Interviewer: The target is the YolD-like protein from Paenibacillus, and the binder is an antibody Fv, with heavy chain H: and light chain L:.
Target sequence: MEPKKTPRVLQKNIEFFTAALSQHLVSVWQEDPTGVYCEIGNGYIELFSSEMIRVRNQNGTQSHYDRNITMFQLITKDQPI
Starting binder: VH: EVKLVESEGGLVQPGSSMKFSCTASGFGISNVLLAWVRQVPGKGLEWVANILNPLLLIDYLDSLKSRFIISRDNAKNILYLQMSSLKSEDTATYYCARIRLRKGFQYWGQGTTLTVSS VL: DIVMTQSQKFMSTSVGDRVSVTCKASQNINNRLAWYQQKPGQSPKALIYSASTRLSGVPDRFTGSGSGTDFTLTINNVQSEDLAYFCQQTLLFDFTFGGGTKLEIK

The two are predicted to dock like this:
Amino acid sequence: MEPKKTPRVLQKNIEFFTAALSQHLVSVWQEDPTGVYCEIGNGYIELFSSEMIRVRNQNGTQSHYDRNITMFQLITKDQPI
Amino acid sequence: EVKLVESEGGLVQPGSSMKFSCTASGFGISNVLLAWVRQVPGKGLEWVANILNPLLLIDYLDSLKSRFIISRDNAKNILYLQMSSLKSEDTATYYCARIRLRKGFQYWGQGTTLTVSS
Amino acid sequence: DIVMTQSQKFMSTSVGDRVSVTCKASQNINNRLAWYQQKPGQSPKALIYSASTRLSGVPDRFTGSGSGTDFTLTINNVQSEDLAYFCQQTLLFDFTFGGGTKLEIK
């Protein structure tokens, strides 16, 4: 059995930068007011700051996410949905 | 009312294994960020591991990842910490906690004590 | 990794005093800092998140300030209990804690 690569939730700026350069698909998860996480989108990291992440959606539109309440997970080919 | 309750602690010898459970009530654990934190007597707090199921986020303090396993049973609403190859350095009070992202650890269990001694 | 330093392990004070507990991060963490209170034999209790925002039910005698690398918890009207205070960075998911500061009441 080959070891599987664990999906990675992006935390550090270098991880966002690398995801943007590689055009790696990410899923977008947000904490609701009660602390429950829901998937609210997917796409490609386009731009990031300390407070905001811009994602290019697969339909070509842009979404802006508050970095303080949003998690971004790399979607990899060795992880079935 | 949100509540977290850890299972009973114990005294074990070095090289032993131990499993803690944390029973959650007042909320479901399926889609929330949960963690284990420990506190060595007379020292500060140390994050051990966290888990968030739908993102397949399972992460560990690097020094512990070969010996400690975080897991959950969503149907029973229980978080687990399986600890193997225990060392005297693992002697601590262990807390389960619910994390709000970037808001910190808002809910804590009462803590459970592991003693690893000859 | 982000190292959180609380340089004062113990602080002597008296009931009714105003004290300041300091915390320094080894790198810029913006406002991603939390403060906790812990009584002996009890679990930590969250007081402050985002450097300065009090959690619901926390008295206004607790005030958080600072950003970047230098943070302060100010406690007005110190109570009669020996309590420990911990800072924590919440920028990265290794959630590093400071070593703690214990108030010693005279």

Designer: Everything we discuss, structures and binding outcomes alike, is computed from models of the two proteins together, not measured.

Interviewer: The first round makes two mutations, H:Leu55Phe in CDR-H2 and L:Leu92Met in CDR-L3. What happens?

Designer: The pair is computed to be unfavorable, so the parent sequence stays. Numbering here simply runs along each chain. H:Leu55 packs on target Val9, Trp29 and Met71; H:Phe55 keeps these and adds Tyr37 and Gln73. But H:Leu52 loses its packing on Tyr37 and Met71, and L:Met92 keeps Lys12 while losing Gln11. Perhaps the larger ring crowds its neighbors, though the two mutations can't be separated.

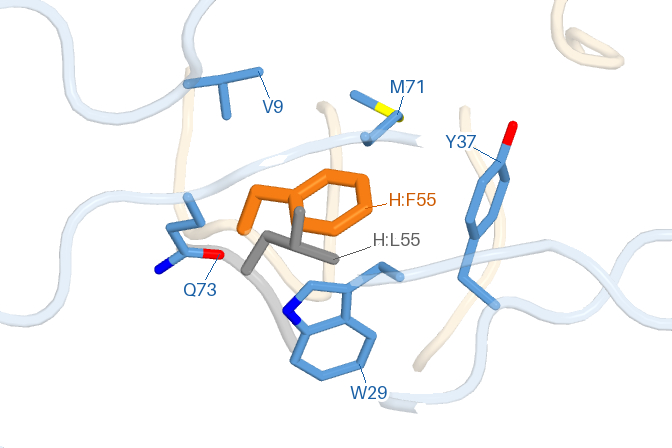
H:Leu55Phe, with the old side chain in gray, the new one in orange and target residues Val9, Trp29, Tyr37, Met71 and Gln73 in blue. The close-ups each come from a single predicted structure, whose polar contacts are dashed; the discussion ignores those that don't recur across predictions.

Interviewer: Next come H:Leu55Pro and H:Leu101Tyr, the second in CDR-H3. Does the pair help?

Designer: It is predicted to be tolerated, roughly level with the parent sequence, which is kept. H:Pro55 loses Met71 and its backbone hydrogen bond to Gln73. H:Tyr101 keeps the leucine's packing on Tyr37 and on Asn68 through Met71, and its polar side chain adds a hydrogen bond to the backbone of Thr70. Gains at one site may offset losses at the other, but the pair can't show that.

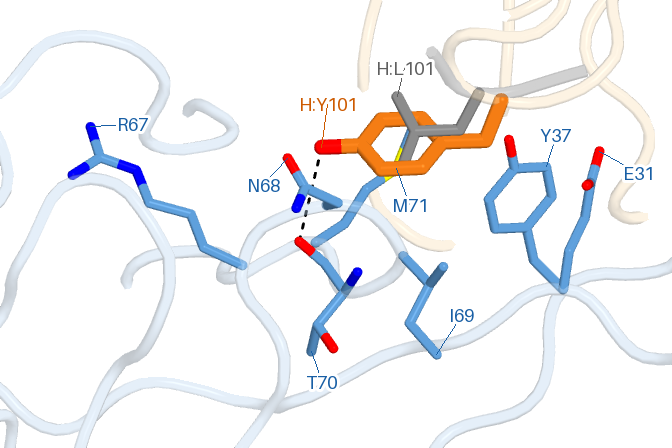
H:Leu101Tyr beside target residues Glu31, Tyr37, Arg67, Asn68, Ile69, Thr70 and Met71.

Interviewer: Another pair: H:Val32Thr in CDR-H1 and H:Leu56Tyr in CDR-H2. H:Val32 packs on target Val36, and H:Leu56 on Pro7. What do the new residues do?

Designer: Again there is little predicted change, and the parent sequence stays. Both contacts weaken: H:Thr32 only grazes Gly35 and Val36, and H:Tyr56 hardly reaches Pro7 and Gln73. A plausible reading is that neither original contact carries much of the modeled binding.

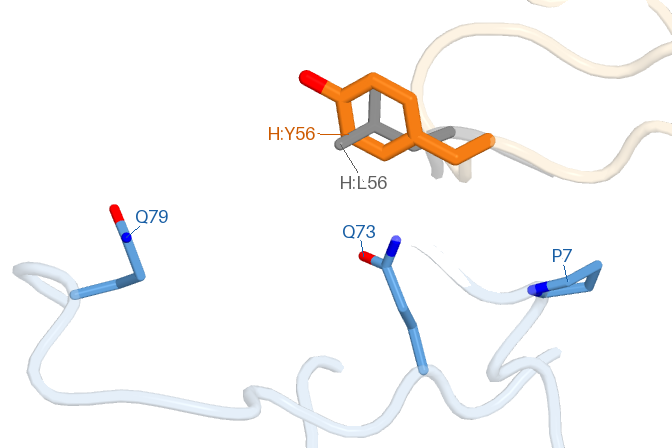
H:Leu56Tyr near target residues Pro7, Gln73 and Gln79.

Interviewer: Now charge goes into CDR-H2, with H:Leu52Glu and H:Leu55Arg together. Can the surface take it?

Designer: The pair underperforms in silico and is not carried forward. H:Leu52 packs on Tyr37 and Met71, but H:Glu52 has no lasting contact. H:Arg55 merely brushes Trp29, losing Val9, Met71 and the backbone bond to Gln73. Charged side chains probably suit this greasy patch poorly, though the share of each mutation is unknown.

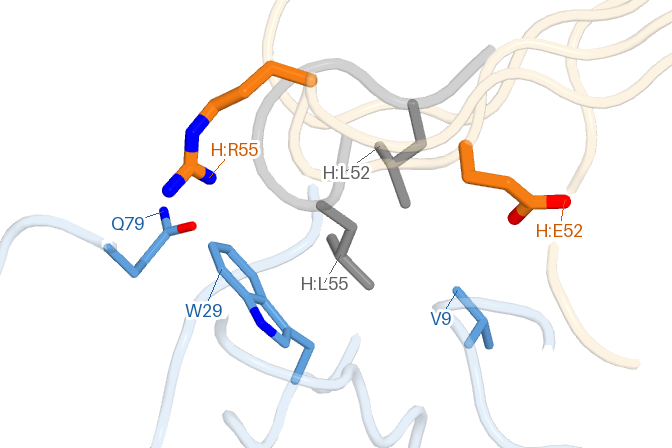
H:Leu55Arg and H:Leu52Glu, with the old binder laid onto the new pose and target residues Val9, Trp29 and Gln79 shown.

Interviewer: H:Leu101 comes up again, this time alone, as H:Leu101Arg. Does a charge matter there?

Designer: It is predicted to be tolerated, with no clear change, so the parent sequence stands. H:Arg101 keeps the backbone hydrogen bond to target Glu31 but gives up the leucine's packing on Tyr37, Asn68, Ile69, Thr70 and Met71. The contacts alone don't explain why so large a loss costs so little.

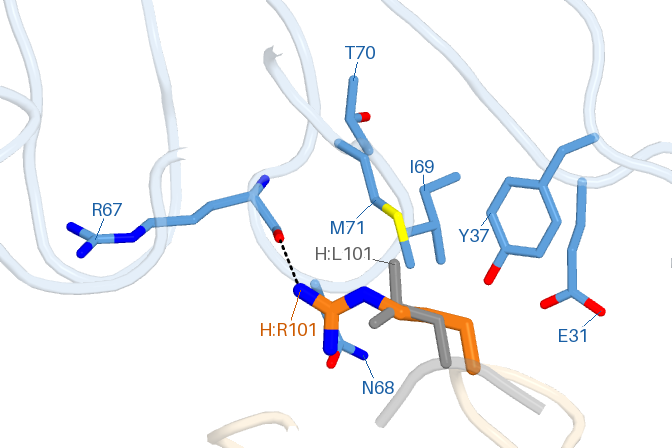
H:Leu101Arg with target residues Glu31, Tyr37, Arg67, Asn68, Ile69, Thr70 and Met71.

Interviewer: H:Leu56Tyr is now tried by itself. Does it behave differently without its earlier partner?

Designer: No, it comes out about even with the parent sequence, which is retained. H:Tyr56 moves its packing from Pro7 to neighboring Thr6. On the light chain, L:Arg32 gains packing on Asn68 but loses its hydrogen bond to the backbone of Ser50. This position, at the edge of the contact area, seems to accept either a greasy or an aromatic side chain.

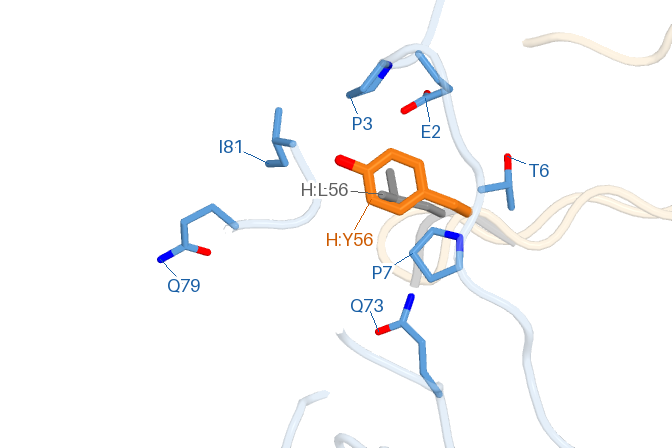
H:Leu56Tyr and the nearby target residues, among them Pro3, Thr6, Pro7 and Gln73.

Interviewer: H:Pro54Asn is the next mutation. H:Pro54, in CDR-H2, packs on target Trp29. Can a small polar residue replace it?

Designer: The swap is computed to be unfavorable, and the parent sequence is kept. H:Asn54 makes no steady contact, so the packing on Trp29 disappears. Also gone are the side-chain hydrogen bond from H:Asn31 to the backbone of Tyr37 and the backbone one from H:Leu55 to Gln73. The likely reason is that a polar amide is a poor match for the tryptophan's greasy face.

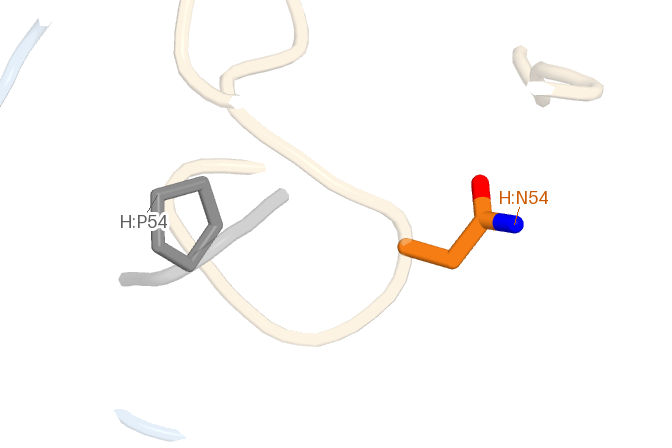
H:Pro54Asn, with the old binder laid onto the new pose and no target residue close enough to be drawn.

Interviewer: This round joins H:Arg102Lys in CDR-H3 with L:Asn30Arg in CDR-L1. H:Arg102 sits close to target Arg67, and L:Asn30 scarcely touches Ser50. What follows?

Designer: The pair is predicted to be advantageous and becomes the new parent sequence. H:Lys102 gives up its contacts with Arg67 and Asn68 and packs on Ile69 instead. L:Arg30 forms a salt bridge with Glu51, packs on Ser50 and hydrogen-bonds to its backbone. Pairing opposite charges, and easing the crowding of like ones, may both help; the model doesn't isolate either.

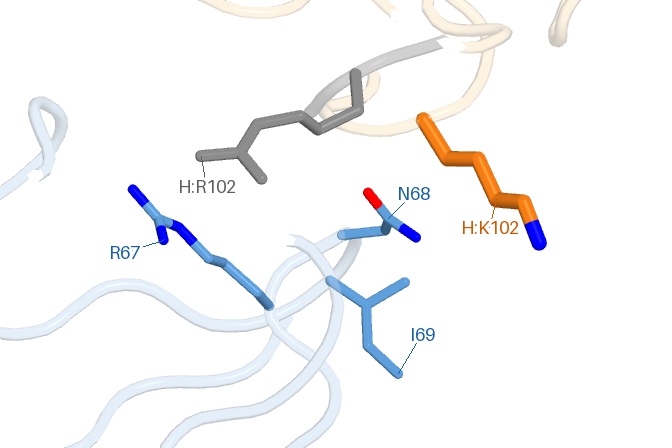
H:Arg102Lys beside target residues Arg67, Asn68 and Ile69.

Interviewer: From that new parent, L:Leu91Lys changes a CDR-L3 residue with no steady target contact. Is there anything to gain?

Designer: It outperforms the parent sequence in silico and is carried forward. Yet L:Lys91 itself only skims Asn68. The other changes lie elsewhere: H:Leu33 now packs on Tyr37, H:Asp59 hydrogen-bonds to Gln11, and L:Arg30 lets go of Ser50. The direct contacts don't account for the gain, although an added positive charge may suit a region that includes acidic Glu51 and Asp66.

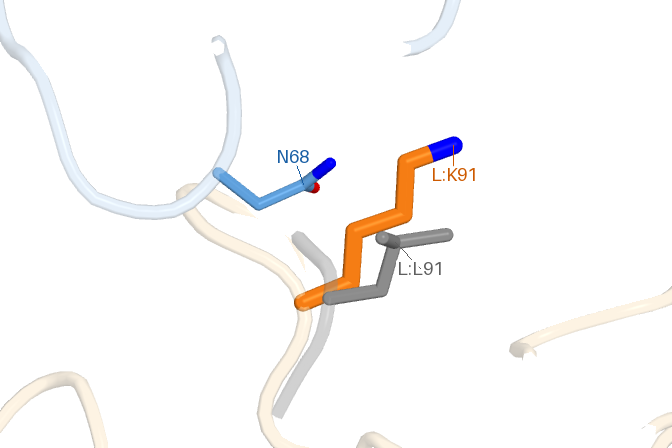
L:Leu91Lys near target Asn68, with the old binder laid onto the new pose.

Interviewer: Back to position 54, with H:Pro54Ile. Does swapping one greasy residue for another make any difference?

Designer: It does: the mutation is predicted to be advantageous and joins the parent sequence. H:Ile54 packs on Trp29 just as the proline does. H:Asn31 gains packing on Val36, while H:Arg98 drops a hydrogen bond to the backbone of Gly35. Isoleucine's larger greasy side chain may cover the tryptophan better, whereas asparagine loses it altogether.

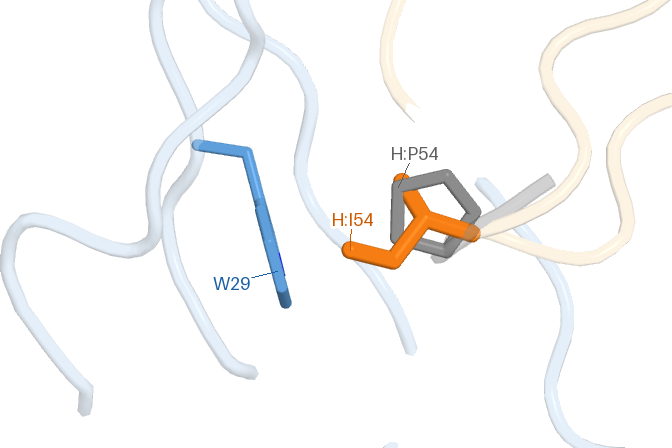
H:Pro54Ile against target Trp29.

Interviewer: H:Val32Pro and H:Leu52His arrive together, in CDR-H1 and CDR-H2. How does the new parent take them?

Designer: Badly: the pair is predicted to be strongly damaging, and the parent sequence stays. H:Pro32 no longer touches Val36 steadily, and H:His52 keeps Tyr37 but loses Met71. The paired backbone hydrogen bond between H:Asn31 and Tyr37 also breaks. Proline's rigid backbone may disturb that neighbor, but the blame can't be divided between the two mutations.

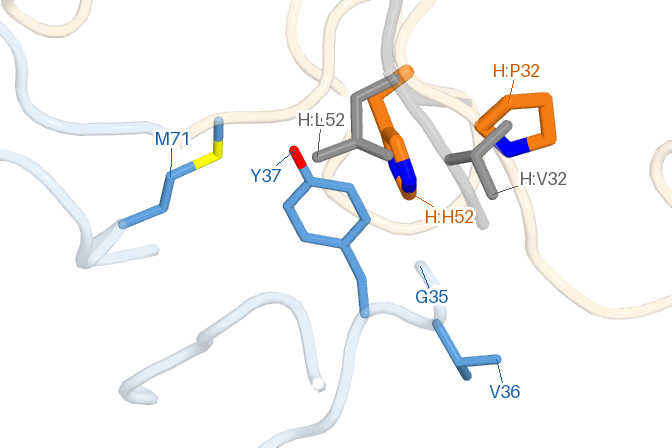
H:Leu52His and H:Val32Pro with target residues Gly35, Val36, Tyr37 and Met71.

Interviewer: H:Leu101Arg returns, now on the improved parent. Is the answer the same as before?

Designer: Not this time: it underperforms the parent sequence in silico and is dropped. H:Arg101 still packs on Glu31 and Ile69, keeps its backbone bond to Glu31 and adds a side-chain hydrogen bond to the backbone of Asn68. It loses Tyr37, though, and so does H:Leu33. New light-chain salt bridges to Asp66 and Glu51 don't rescue it. Losing greasy cover over Tyr37 is a likely cost, but the earlier neutral result makes the penalty dependent on its surroundings.

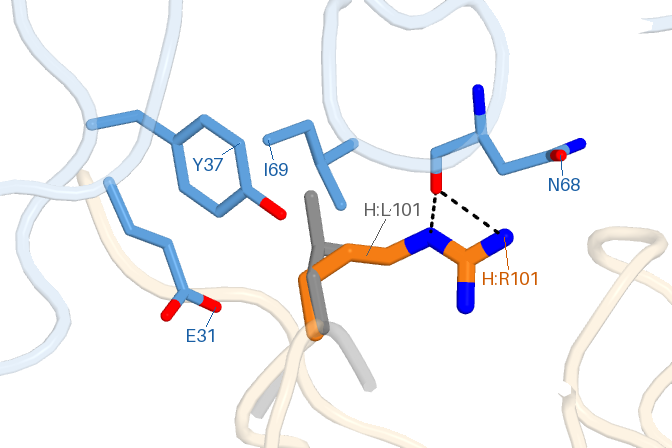
H:Leu101Arg on the later parent, with target residues Glu31, Tyr37, Asn68 and Ile69.

Interviewer: The next pair is H:Leu33Gly in CDR-H1 and L:Phe93Arg in CDR-L3. What do these side chains contribute?

Designer: Apparently a good deal, since losing both is computed to be highly unfavorable. The parent sequence remains. H:Gly33 has almost nothing left to offer Tyr37. L:Phe93 packs on Val9, Gln11 and Met71, while L:Arg93 keeps only Met71 and hydrogen-bonds to the backbone of Thr70. Lost greasy surface fits the result, with the two shares unresolved.

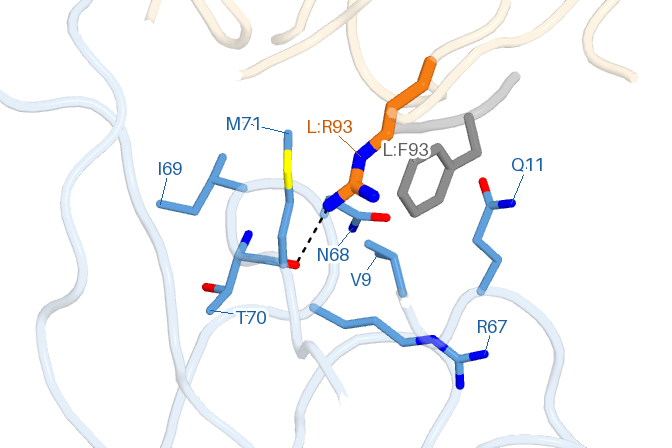
L:Phe93Arg beside target residues including Val9, Gln11, Thr70 and Met71.

Interviewer: Two CDR-H3 neighbors change at once: H:Arg100Ser and H:Leu101Trp. H:Arg100 holds a salt bridge with target Glu31. Can serine stand in?

Designer: Together they are predicted to be severely damaging, so the parent sequence is unchanged. H:Ser100 keeps a hydrogen bond to Glu31 but loses the salt bridge, the bond to the backbone of Pro33 and the packing on Gly35. H:Trp101 shifts from Glu31 and Tyr37 toward Asn68, Thr70 and Met71, still packing on Ile69. The missing opposite charge is a reasonable suspect, but not an isolated one.

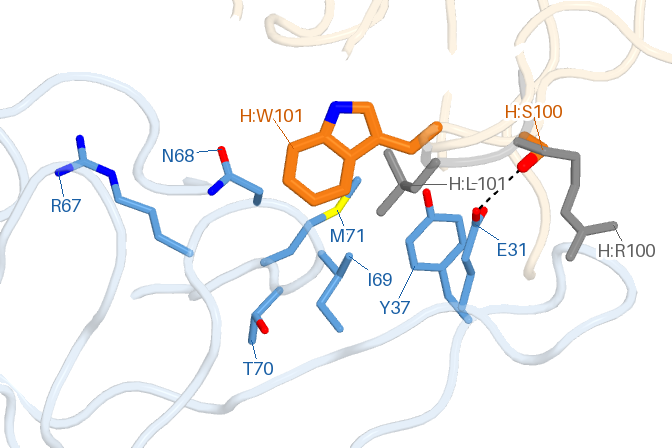
H:Leu101Trp and H:Arg100Ser with target residues including Glu31, Tyr37, Asn68, Ile69 and Met71.

Interviewer: H:Leu33Ile is a much gentler mutation, alone in CDR-H1. Does shape matter between two greasy residues?

Designer: Here it seems to: the change is computed to be unfavorable and goes no further. H:Ile33 keeps Tyr37 and even adds Met71. However, H:Leu101 loses its packing on Glu31 and Tyr37. The branched side chain may displace that neighbor, so an extra contact of its own is no guarantee of better predicted binding.

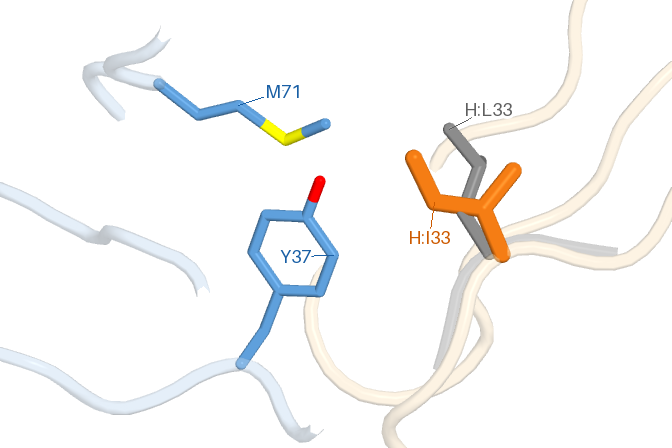
H:Leu33Ile with target residues Tyr37 and Met71.

Interviewer: H:Leu52Tyr and L:Leu92Ile come next. The first leucine packs on Tyr37 and Met71, the second on Asn68 and Met71. What becomes of them?

Designer: The combination falls far below the parent sequence in silico and is rejected. H:Tyr52 keeps Met71 but loses Tyr37. L:Ile92 makes no steady contact, giving up its packing and its backbone hydrogen bond to Asn68. H:Leu101 also loses its backbone bond to Glu31. A bulkier, more polar ring may fit poorly at 52, though either mutation could be responsible.

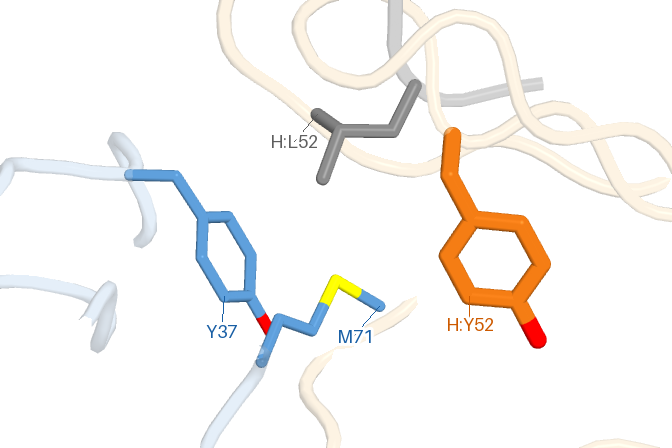
H:Leu52Tyr near target residues Tyr37 and Met71.

Interviewer: Position 52 gets tryptophan in H:Leu52Trp, alongside L:Lys91Ala. Does more aromatic surface pay off?

Designer: No, the pair is predicted to be heavily damaging, and the parent sequence holds. H:Trp52 packs on Tyr37 and Met71 and adds Trp29, yet H:Leu55 loses Val9 and Met71. L:Ala91 drops the lysine's faint touch on Asn68 along with its charge. Crowding by the large ring is one possible cause; the lost lysine is another.

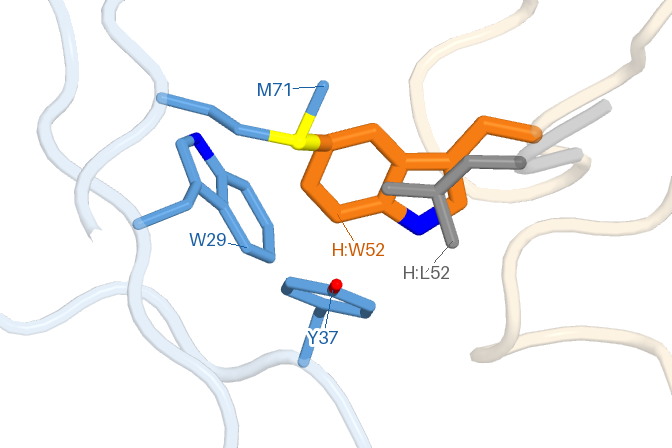
H:Leu52Trp with target residues Trp29, Tyr37 and Met71.

Interviewer: That was the last round. Which design ends up on top?

Designer: The parent sequence set by H:Pro54Ile, which also carries H:Arg102Lys, L:Asn30Arg and L:Leu91Lys. It is computed to be far more favorable than the starting binder.
Final binder: VH: EVKLVESEGGLVQPGSSMKFSCTASGFGISNVLLAWVRQVPGKGLEWVANILNILLLIDYLDSLKSRFIISRDNAKNILYLQMSSLKSEDTATYYCARIRLKKGFQYWGQGTTLTVSS VL: DIVMTQSQKFMSTSVGDRVSVTCKASQNIRNRLAWYQQKPGQSPKALIYSASTRLSGVPDRFTGSGSGTDFTLTINNVQSEDLAYFCQQTKLFDFTFGGGTKLEIK

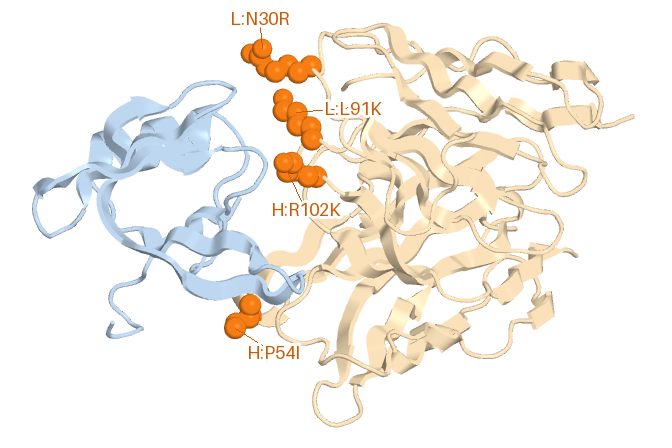
The whole final complex, with the target in pale blue, the binder in pale orange and the side chains that differ from the start as orange spheres.

Interviewer: So what does this target want from a binder?

Designer: The predictions favor a greasy core with charges around it. H:Leu52 and H:Leu55 cover Val9, Trp29, Tyr37 and Met71, and no replacement at either position improves the design, although all were tested in pairs. Position H:54 wants a greasy side chain on Trp29: isoleucine beats proline, and asparagine loses out. H:Leu33 is best left as leucine over Tyr37. H:Leu101 is safest as leucine too, since arginine is neutral in one background and harmful in another.

For charge, keep H:Arg100 opposite Glu31, and favor a positive residue at L:30 to reach Glu51. L:Lys91 helps for reasons its contacts don't show. L:Phe93 is worth keeping on Val9, Gln11 and Met71, though its replacement was tested only in a pair. H:Leu56 has room to vary. Avoid polar or charged residues facing Trp29 and Met71, and be wary of larger rings at H:52: new contacts there come with losses next door.